The starting design is an 81-residue helical minibinder, set against a membrane-anchored ubiquitin-fold protein from Arabidopsis.

Target sequence: MPEEDLVELKFRLYDGSDVGPFQYSPTATVSMLKERIVSEWPKDKKIVPKSASDIKLINAGKILENGKTVAQCKAPFDDLPKSVITMHVVVQPSPTKARPEKKIEKEEAPQRSFCSCTIM

Starting design: SPPAWAIPYIVDLAMWYAEERRKGSDDGYPPFLNMAREYPLELNYAVMRIKYYLERNPNDRKIRDTYAVLLMMRRIVRALQ

In silico complex, binder last:
């Protein structure tokens, strides 16, 4: 594995500070990146993730999937070769296992067939 | 224009949120709103940056969708001030 093919990554946090830069093999996985980010996370931040599952990485507007490699997540239009690639970190603590966004409440059509009630 | 760190961050959040909206999801909205409220000047620069790209890529639906959510967020933030 040639060391000259390493990719230099910097992870930008929500307050403008960075974790890194670090060098990674193009075959390193997103999971490995997230573990390193959490391990190196400054403990004096307002929000501190407990584990890698509490963060998402964004590059070029895309959420990076844990099983993908660095090579698979690089944008085709990256900067000059050998540039430091900045990825953005979003802290999102694990939600419940169900889909808890807003409930998709189907209107109970049989209950109110004529539309909204009168204003009163 | 100043090299503000928040501009590319806001652009990435806008691109993510635009993709989620197309799928019928609101994922990504809270961090987008939080950054936009914290950095309203940089939000405006993000709008201008994406407008520049849209003018040069008028048929790119991802750029257009990103522009639309940035404009929407700028309106929301202005209304909150």
């Amino acid at each position: 594995m040639p060391e000259e093919d390493l990719v230099e990554l910097k992870f930008r946090l929500y307050d403008g500070s960075d974790v890194g830069p670090f060098q990674y093999s193009p075959t390193a996985t997103v999971s490995m990146l997230k573990e390193r980010i959490v391990s190196e996370w400054p403990k004096d931040k307002k929000i501190v993730p407990k584990s890698a599952s509490d963060i998402k990485l964004i590059n070029a507007g895309k959420i990076l999937e844990n099983g993908k490699t660095v090579a698979q997540c690089k944008a085709p239009f990256d900067d000059l070769p050998k540039s430091v690639i900045t990825m953005h970190v979003v802290v999102q603590p694990s939600p419940t296992k169900a889909r808890p966004e807003k409930k998709i409440e189907k209107e109970e059509a049989p209950q109110r067939s004529f539309c909204s009630c009168t204003i009163m | 224009s100043p090299p503000a760190w928040a501009i590319p961050y806001i652009v990435d959040l806008a691109m993510w949120y635009a993709e989620e909206r197309r799928k019928g999801s609101d994922d990504g909205y809270p961090p987008f709103l939080n950054m936009a409220r914290e950095y309203p000047l940089e939000l405006n620069y993000a709008v201008m940056r994406i407008k520049y790209y849209l003018e040069r890529n008028p048929n790119d639906r991802k750029i257009r969708d990103t522009y639309a959510v940035l404009l929407m967020m700028r309106r929301i933030v202005r209304a909150l001030q």

Every structure here is computed, and every outcome is a model's judgement of the predicted interface rather than a measurement.

The binder lays helix 1 across the target's strands and adjoining loops. Its W5 and Y9 cover the target's R12 and Y14, with Y9 also hydrogen-bonding to the V89 backbone. Binder D12 hydrogen-bonds to target H88 and the G61 backbone, M15 rests on target A60 and G61, and W16 lies against target K56, I58, I63 and V90. From helix 2, P31 meets target V90, while the binder's K62, in helix 4, sits near the target's own K62.

Each mutant is compared with the template, the best design so far. Substitutions are always in the binder.

What happens with R to K at position 37 and L to K at position 41?

Result: Predicted affinity is higher. Neither site, in helices 2 and 3 respectively, holds a steady contact with the target before or after. The binder shifts its pose, but the contacts do not explain the gain. This mutant becomes the template.

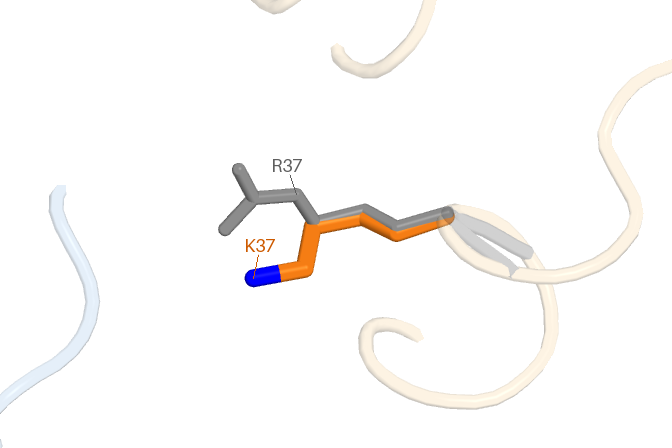
R to K at position 37, with no target residue near enough to draw; close-ups show old side chains in gray, new ones in orange and target residues in blue. In every panel, a dashed line is a polar contact in that particular model; the text goes by what most predictions agree on, which may be fewer bonds.

How does the design respond to Y to F at position 9 and P to D at position 30?

Result: The modelled interface improves greatly. F9 keeps the ring's packing on target R12, L13, Y14 and H88, giving up the hydrogen bond to V89. Position 30, in helix 2, stays out of contact. In the shifted pose, binder M35 loosens from target Y14 while binder Y39 gains a hydrogen bond to that residue's backbone. A nonpolar ring may settle better here, though the two substitutions cannot be separated. Both are carried forward.

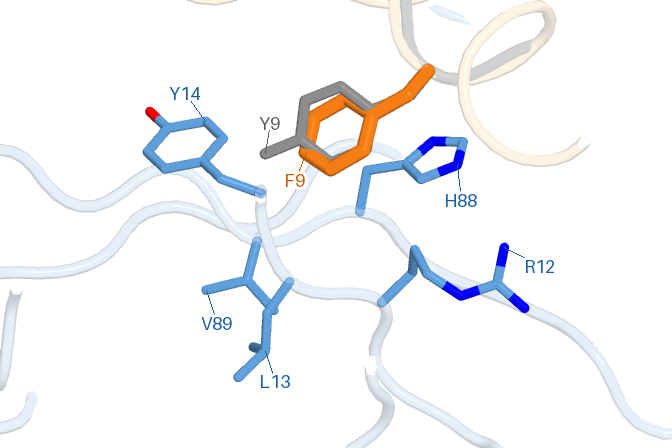
Y to F at position 9, with target R12, L13, Y14, H88 and V89.

What follows from E to D at position 19, N to D at 34, M to F at 35 and K to E at 62?

Result: The set is predicted to boost binding. Binder D19, in helix 1, and E62 both form new salt bridges with target K62. In helix 2, F35 packs on target Y14, which methionine only grazed, and D34 makes no steady contact. Binder P31 gains a backbone hydrogen bond to Y14 as W5 loses its packing there. Charge pairing and aromatic packing may both contribute, and all four substitutions join the template.

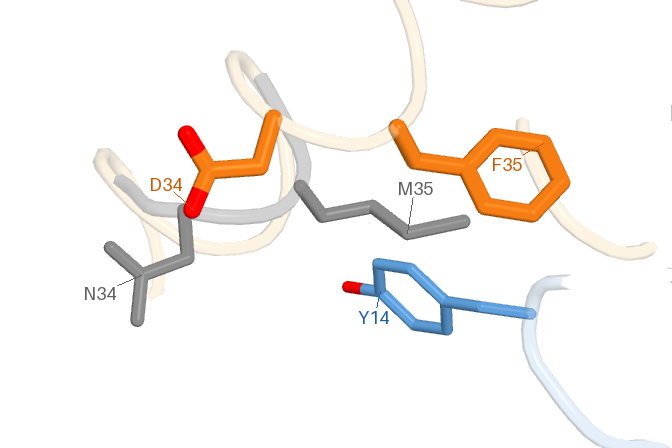
M to F at position 35 and N to D at 34, with target Y14.

What is the effect of D to E at position 27 and R to K at position 75?

Result: Predicted affinity is essentially unchanged. With a shift in pose, the longer E27 reaches from its loop to hydrogen-bond with target Q92, while position 75, in helix 4, stays clear of the target. A bond at the rim may add little because water competes for it. The template stands.

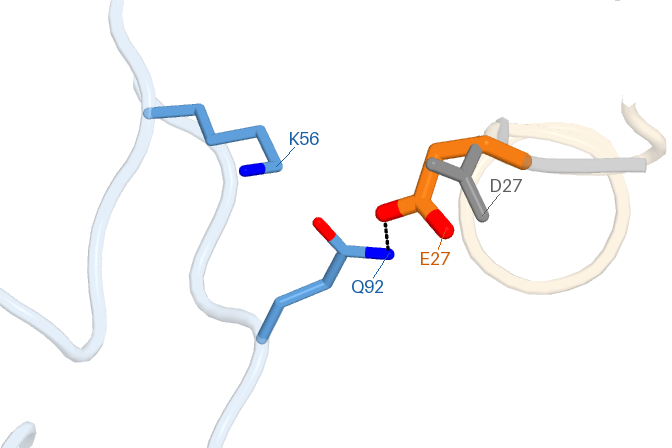
D to E at position 27, with target K56 and Q92.

And P to D at position 8 with R to K at position 75?

Result: The modelled interface holds about level. Aspartate at this helix 1 site only brushes target H88, as proline did, and K75 again has no partner. Binder W5 regains packing on target Y14 without evident benefit, and neither substitution is kept.

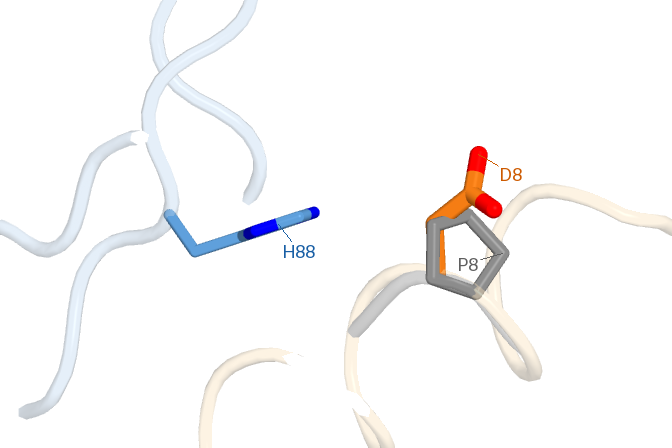
P to D at position 8, with target H88.

What comes of D to S at position 12, D to E at 26, D to H at 30 and F to L at 35?

Result: These are predicted to impair binding severely. S12 keeps the hydrogen bond to the target's G61 backbone but loses H88. L35 still packs on target Y14, and positions 26 (in a loop) and 30 remain out of contact. Binder F9 also loses target L13, and Y39 its bond to Y14. A short, neutral serine may be unable to span G61 and H88, although the other substitutions could share the blame. The template is retained.

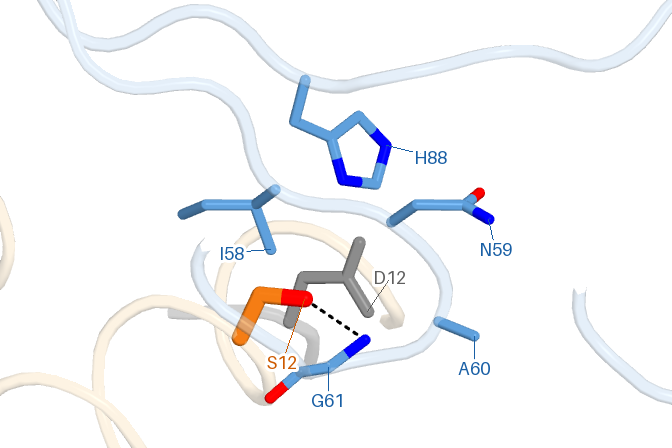
D to S at position 12, with target I58, N59, A60, G61 and H88.

How does the complex fare with W to L at position 16 and F to A at position 35?

Result: Predicted affinity is far lower, and the model cannot place the binder reliably. In the template, W16 covers target K56, I63 and V90, and F35 covers target Y14. Shrinking both probably removes too much nonpolar packing, so the template keeps its rings.

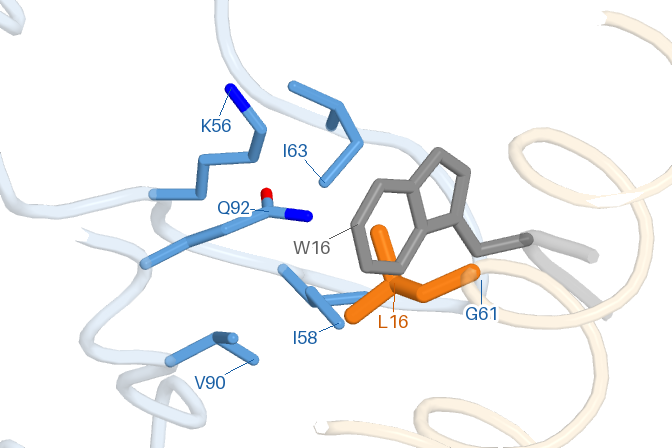
W to L at position 16, with target K56, I58, I63 and V90.

What about F to H at position 9 and D to Q at position 30?

Result: The pair is predicted to destabilize the complex greatly, leaving no dependable pose. D30 had no steady contact, so suspicion falls on position 9, where a smaller, polar ring may fit poorly among target R12, L13, Y14 and H88. The mutant is dropped.

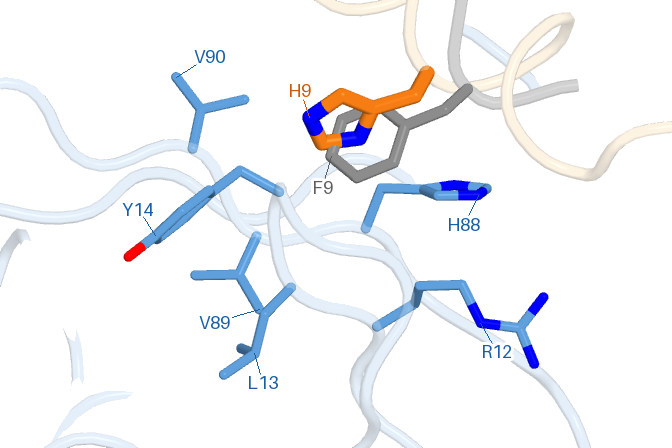
F to H at position 9, with target R12, L13, Y14 and H88.

What happens with F to Y at position 9 and D to E at position 12?

Result: The modelled interface deteriorates sharply, and the binder's placement becomes uncertain. Both template residues touch target H88, and both replacements are larger, which may crowd that spot. Tyrosine was accommodated in the starting design, so it cannot simply be ruled out. The template stays.

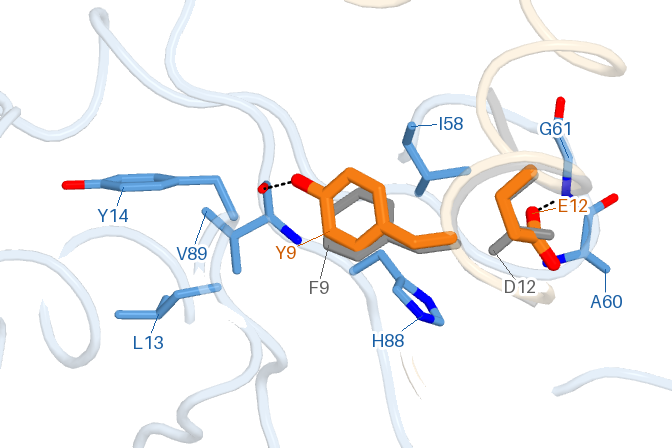
F to Y at position 9 and D to E at 12, with target L13, Y14, I58, G61 and H88.

How does the design take W to Y at position 16 and D to F at position 27?

Result: This mutant is predicted to diminish binding greatly. Y16 packs on target I58 and I63 but lacks tryptophan's reach to K56 and V90, and F27 finds no partner. The pose shifts: binder D26 and Y29 meet target E101 and I104, while Y39 loses its bond to target Y14. The smaller ring may cover the patch too poorly, and the mutant is set aside.

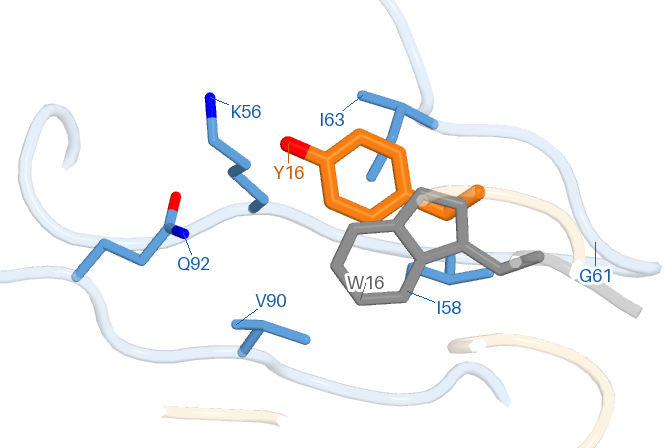
W to Y at position 16, with target K56, I58, I63 and V90.

What follows from F to L at position 9 and Y to H at position 29?

Result: Predicted affinity falls steeply, with no trustworthy pose. Leucine is hydrophobic but lacks the flat face that F9 presents to target R12, L13, Y14 and H88. Y29, in helix 2, had no steady target contact, though it could support the binder's fold. Neither substitution is adopted.

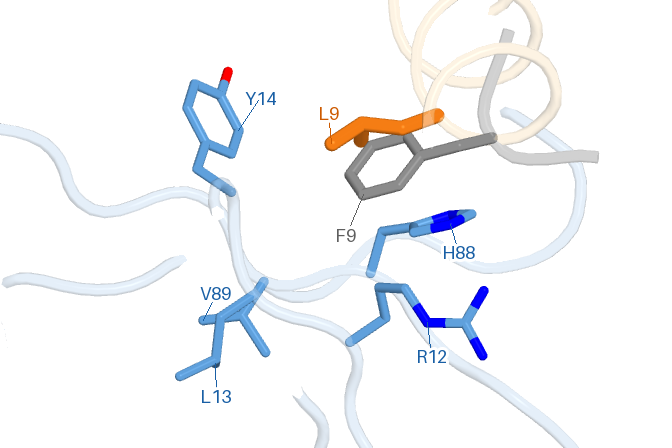
F to L at position 9, with target R12, L13, Y14 and H88.

What is the effect of P to D at position 8, D to E at 27, D to E at 30 and A to R at 68?

Result: Predicted binding is much the same. The pose shifts and E27 now forms a salt bridge with target K56. D8 still just skims target H88, and neither E30 nor R68, in helix 4, engages the target. Another polar contact at the rim brings no net gain, and the template is unchanged.

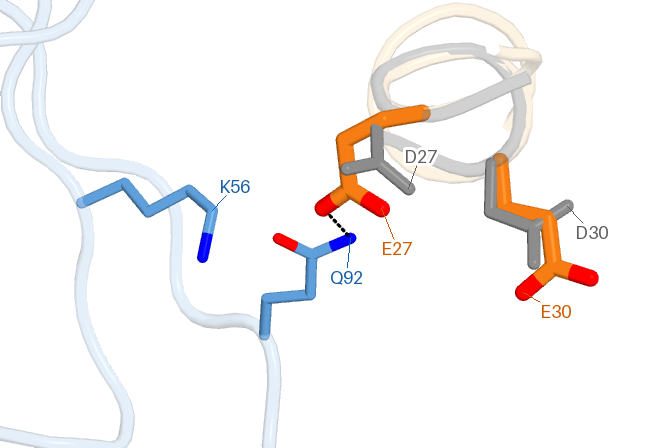
D to E at positions 27 and 30, with target K56 and Q92.

What comes of F to S at position 9, L to Q at 13, Y to R at 29 and F to Y at 35?

Result: Together they are predicted to impair binding heavily, and no pose is credible. Serine removes the ring at position 9, and glutamine makes polar a helix 1 site that lightly touched target Y14, I58 and V90. Y35 adds a hydroxyl where the template meets Y14, while position 29 had no steady contact. Lost hydrophobic packing is a likely cause, but no single substitution can be blamed. All are discarded.

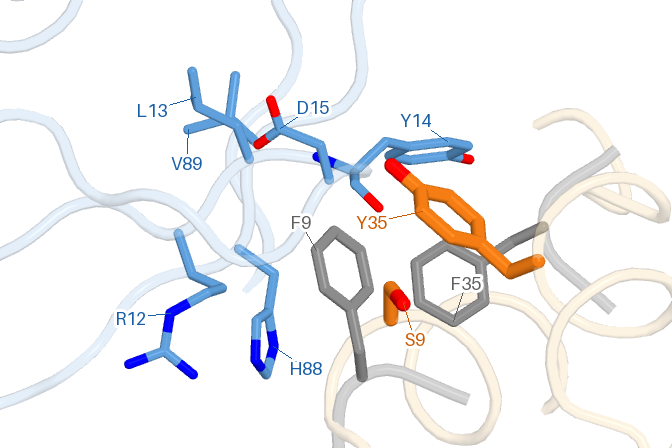
F to S at position 9 and F to Y at 35, with target R12, L13, Y14 and H88.

And P to Y at position 8 with D to N at position 12?

Result: The modelled interface deteriorates drastically, and the binder has no assured position. Asparagine matches aspartate's size but drops its charge and turns an acceptor into a donor, which may upset the bonds to target G61 and H88. A bulky Y8 might also crowd H88. The template remains.

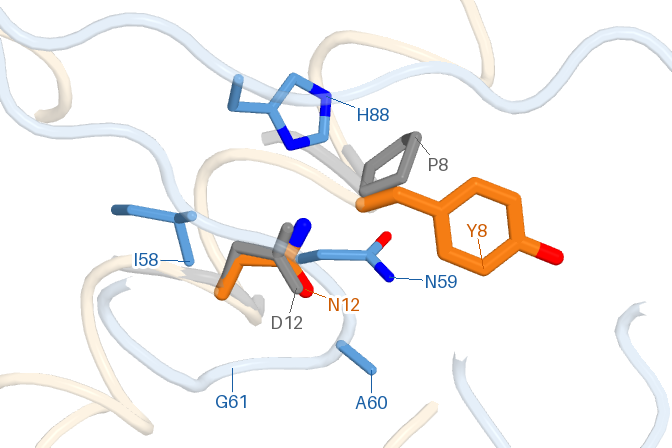
D to N at position 12 and P to Y at 8, with target I58, A60, G61 and H88.

What happens with D to P at position 27 and A to I at position 79?

Result: Predicted affinity is much lower. P27 only grazes target Q92, position 79 in helix 4 stays off the interface, and binder F9 loses its packing on target L13. These small contact changes hardly explain the drop; proline may constrain the loop, or isoleucine disturb the fold. The mutant is not kept.

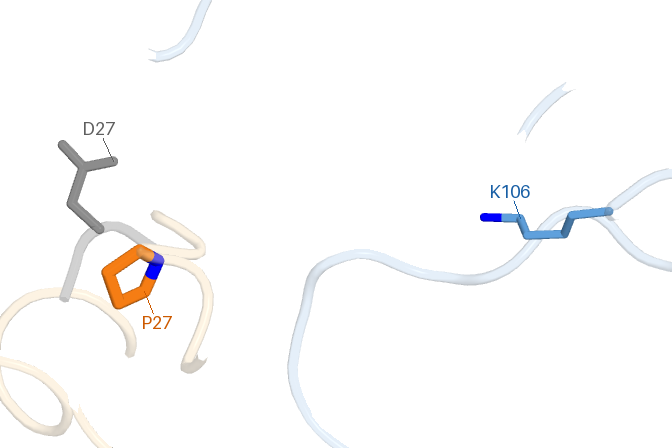
D to P at position 27, with target K106.

How does the complex fare with F to L at position 9 and R to Y at position 21?

Result: The pair is predicted to destabilize the complex markedly. L9 holds target Y14 and H88 but lets go of R12 and L13. In a shifted pose, Y21 on helix 1 newly meets R112 and F114 in the target's tail, and binder V69 also reaches F114. Binder W5 regains target Y14, but Y39 loses its bond there. The added contacts apparently cannot make up for a poorly filled central site, and the template stays.

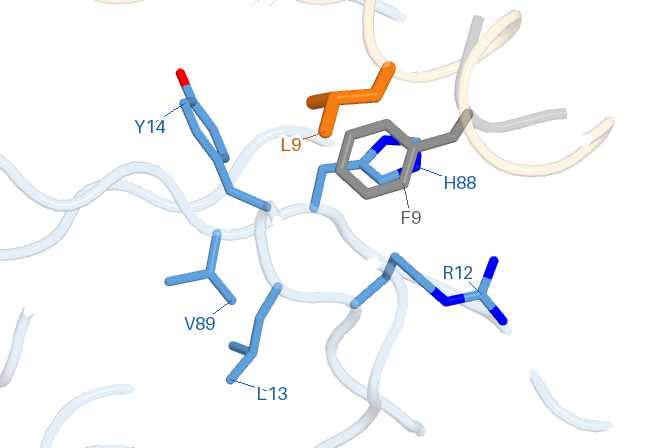
F to L at position 9, with target R12, L13, Y14 and H88.

What about F to Y at position 9 and F to K at position 35?

Result: This mutant is predicted to diminish binding sharply, and its pose is unreliable. Both template rings pack on target Y14. Lysine puts a flexible, charged chain in place of one, and tyrosine adds a hydroxyl to the other, so either could spoil that packing. Neither is carried forward.

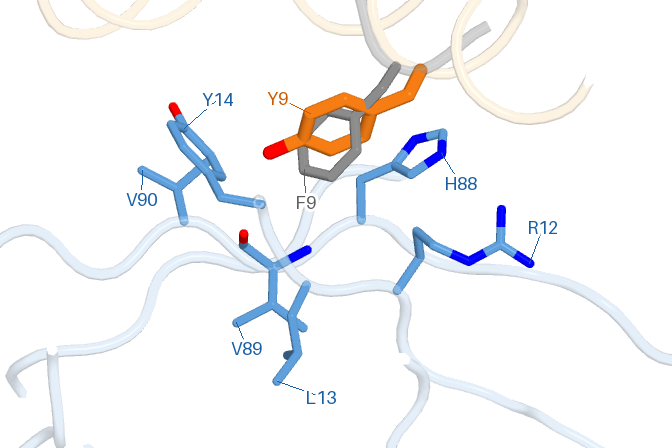
F to Y at position 9, with target R12, L13, Y14, H88 and V89.

What follows from D to E at positions 12 and 30?

Result: Predicted affinity is far lower. E12 hydrogen-bonds to the backbone of target A60 and G61 but loses H88. The pose shifts, and binder P31 and Y39 both lose their bonds to target Y14. E30 makes no steady contact and was tolerated in an earlier mutant, so the extra length at position 12 is the likelier cause. The template is retained.

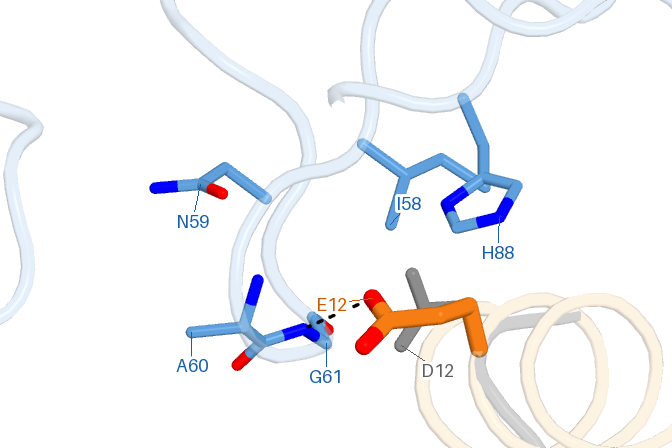
D to E at position 12, with target I58, A60, G61 and H88.

How does the design respond to L to Y at position 13 and Y to R at position 29?

Result: The modelled interface deteriorates greatly, with no convincing placement. Binder L13 sat just within reach of target Y14, I58 and V90, and tyrosine may be too large for that space. R29 replaces a residue without steady target contact but also appeared in another mutant that fared badly, so the cause is unresolved. The template stands.

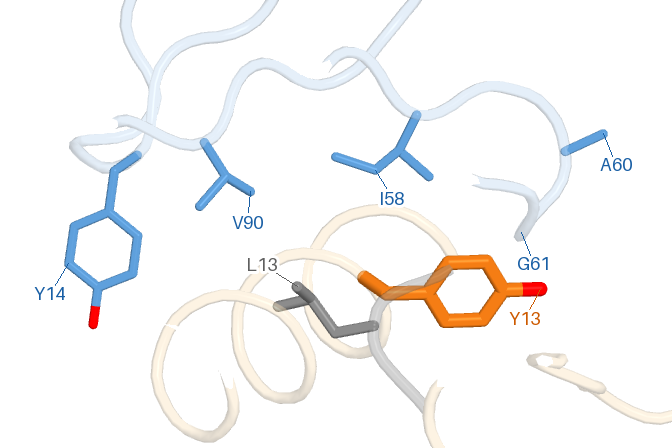
L to Y at position 13, with target Y14, I58, A60, G61 and V90.

The best design overall is the third mutant, which accumulates F9, D19, D30, D34, F35, K37, K41 and E62. Its interface is confidently modelled, and its predicted affinity is far higher than that of the starting design.

Best design: SPPAWAIPFIVDLAMWYADERRKGSDDGYDPFLDFAKEYPKELNYAVMRIKYYLERNPNDREIRDTYAVLLMMRRIVRALQ

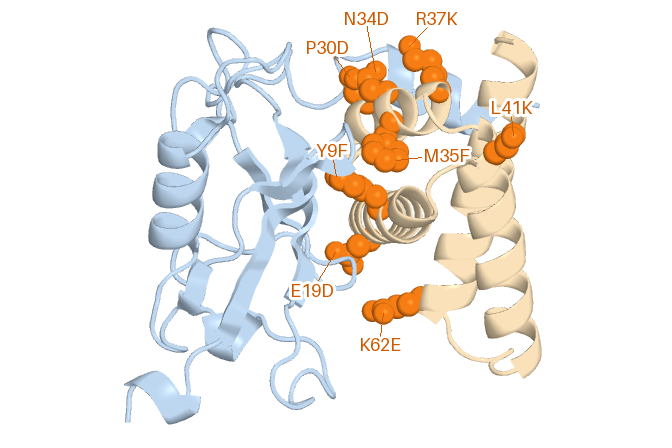
The final complex, with the target pale blue, the binder pale orange and side chains that differ from the start as orange spheres.

For this target, the predictions favor an interface carried by binder positions 9, 12 and 16 on helix 1, supported by W5, M15 and helix 2. They prefer phenylalanine at 9, against target R12, L13, Y14 and H88; aspartate at 12, bridging target H88 and the G61 backbone; and tryptophan at 16, over target K56, I63 and V90. They also favor surrounding target Y14 with a ring at 35 and hydrogen bonds from P31 and Y39, and meeting target K62 with acidic side chains at 19 and 62.

Since substitutions always came in groups, the cautions are inferences. The predictions argue against smaller or more polar residues at 9, 16 and 35, any change of length or charge at 12, bulky or polar replacements at 13, and proline or phenylalanine at 27. Extra contacts with the target's rim or tail bring no predicted gain in these mutants and are a poor trade for the central ones.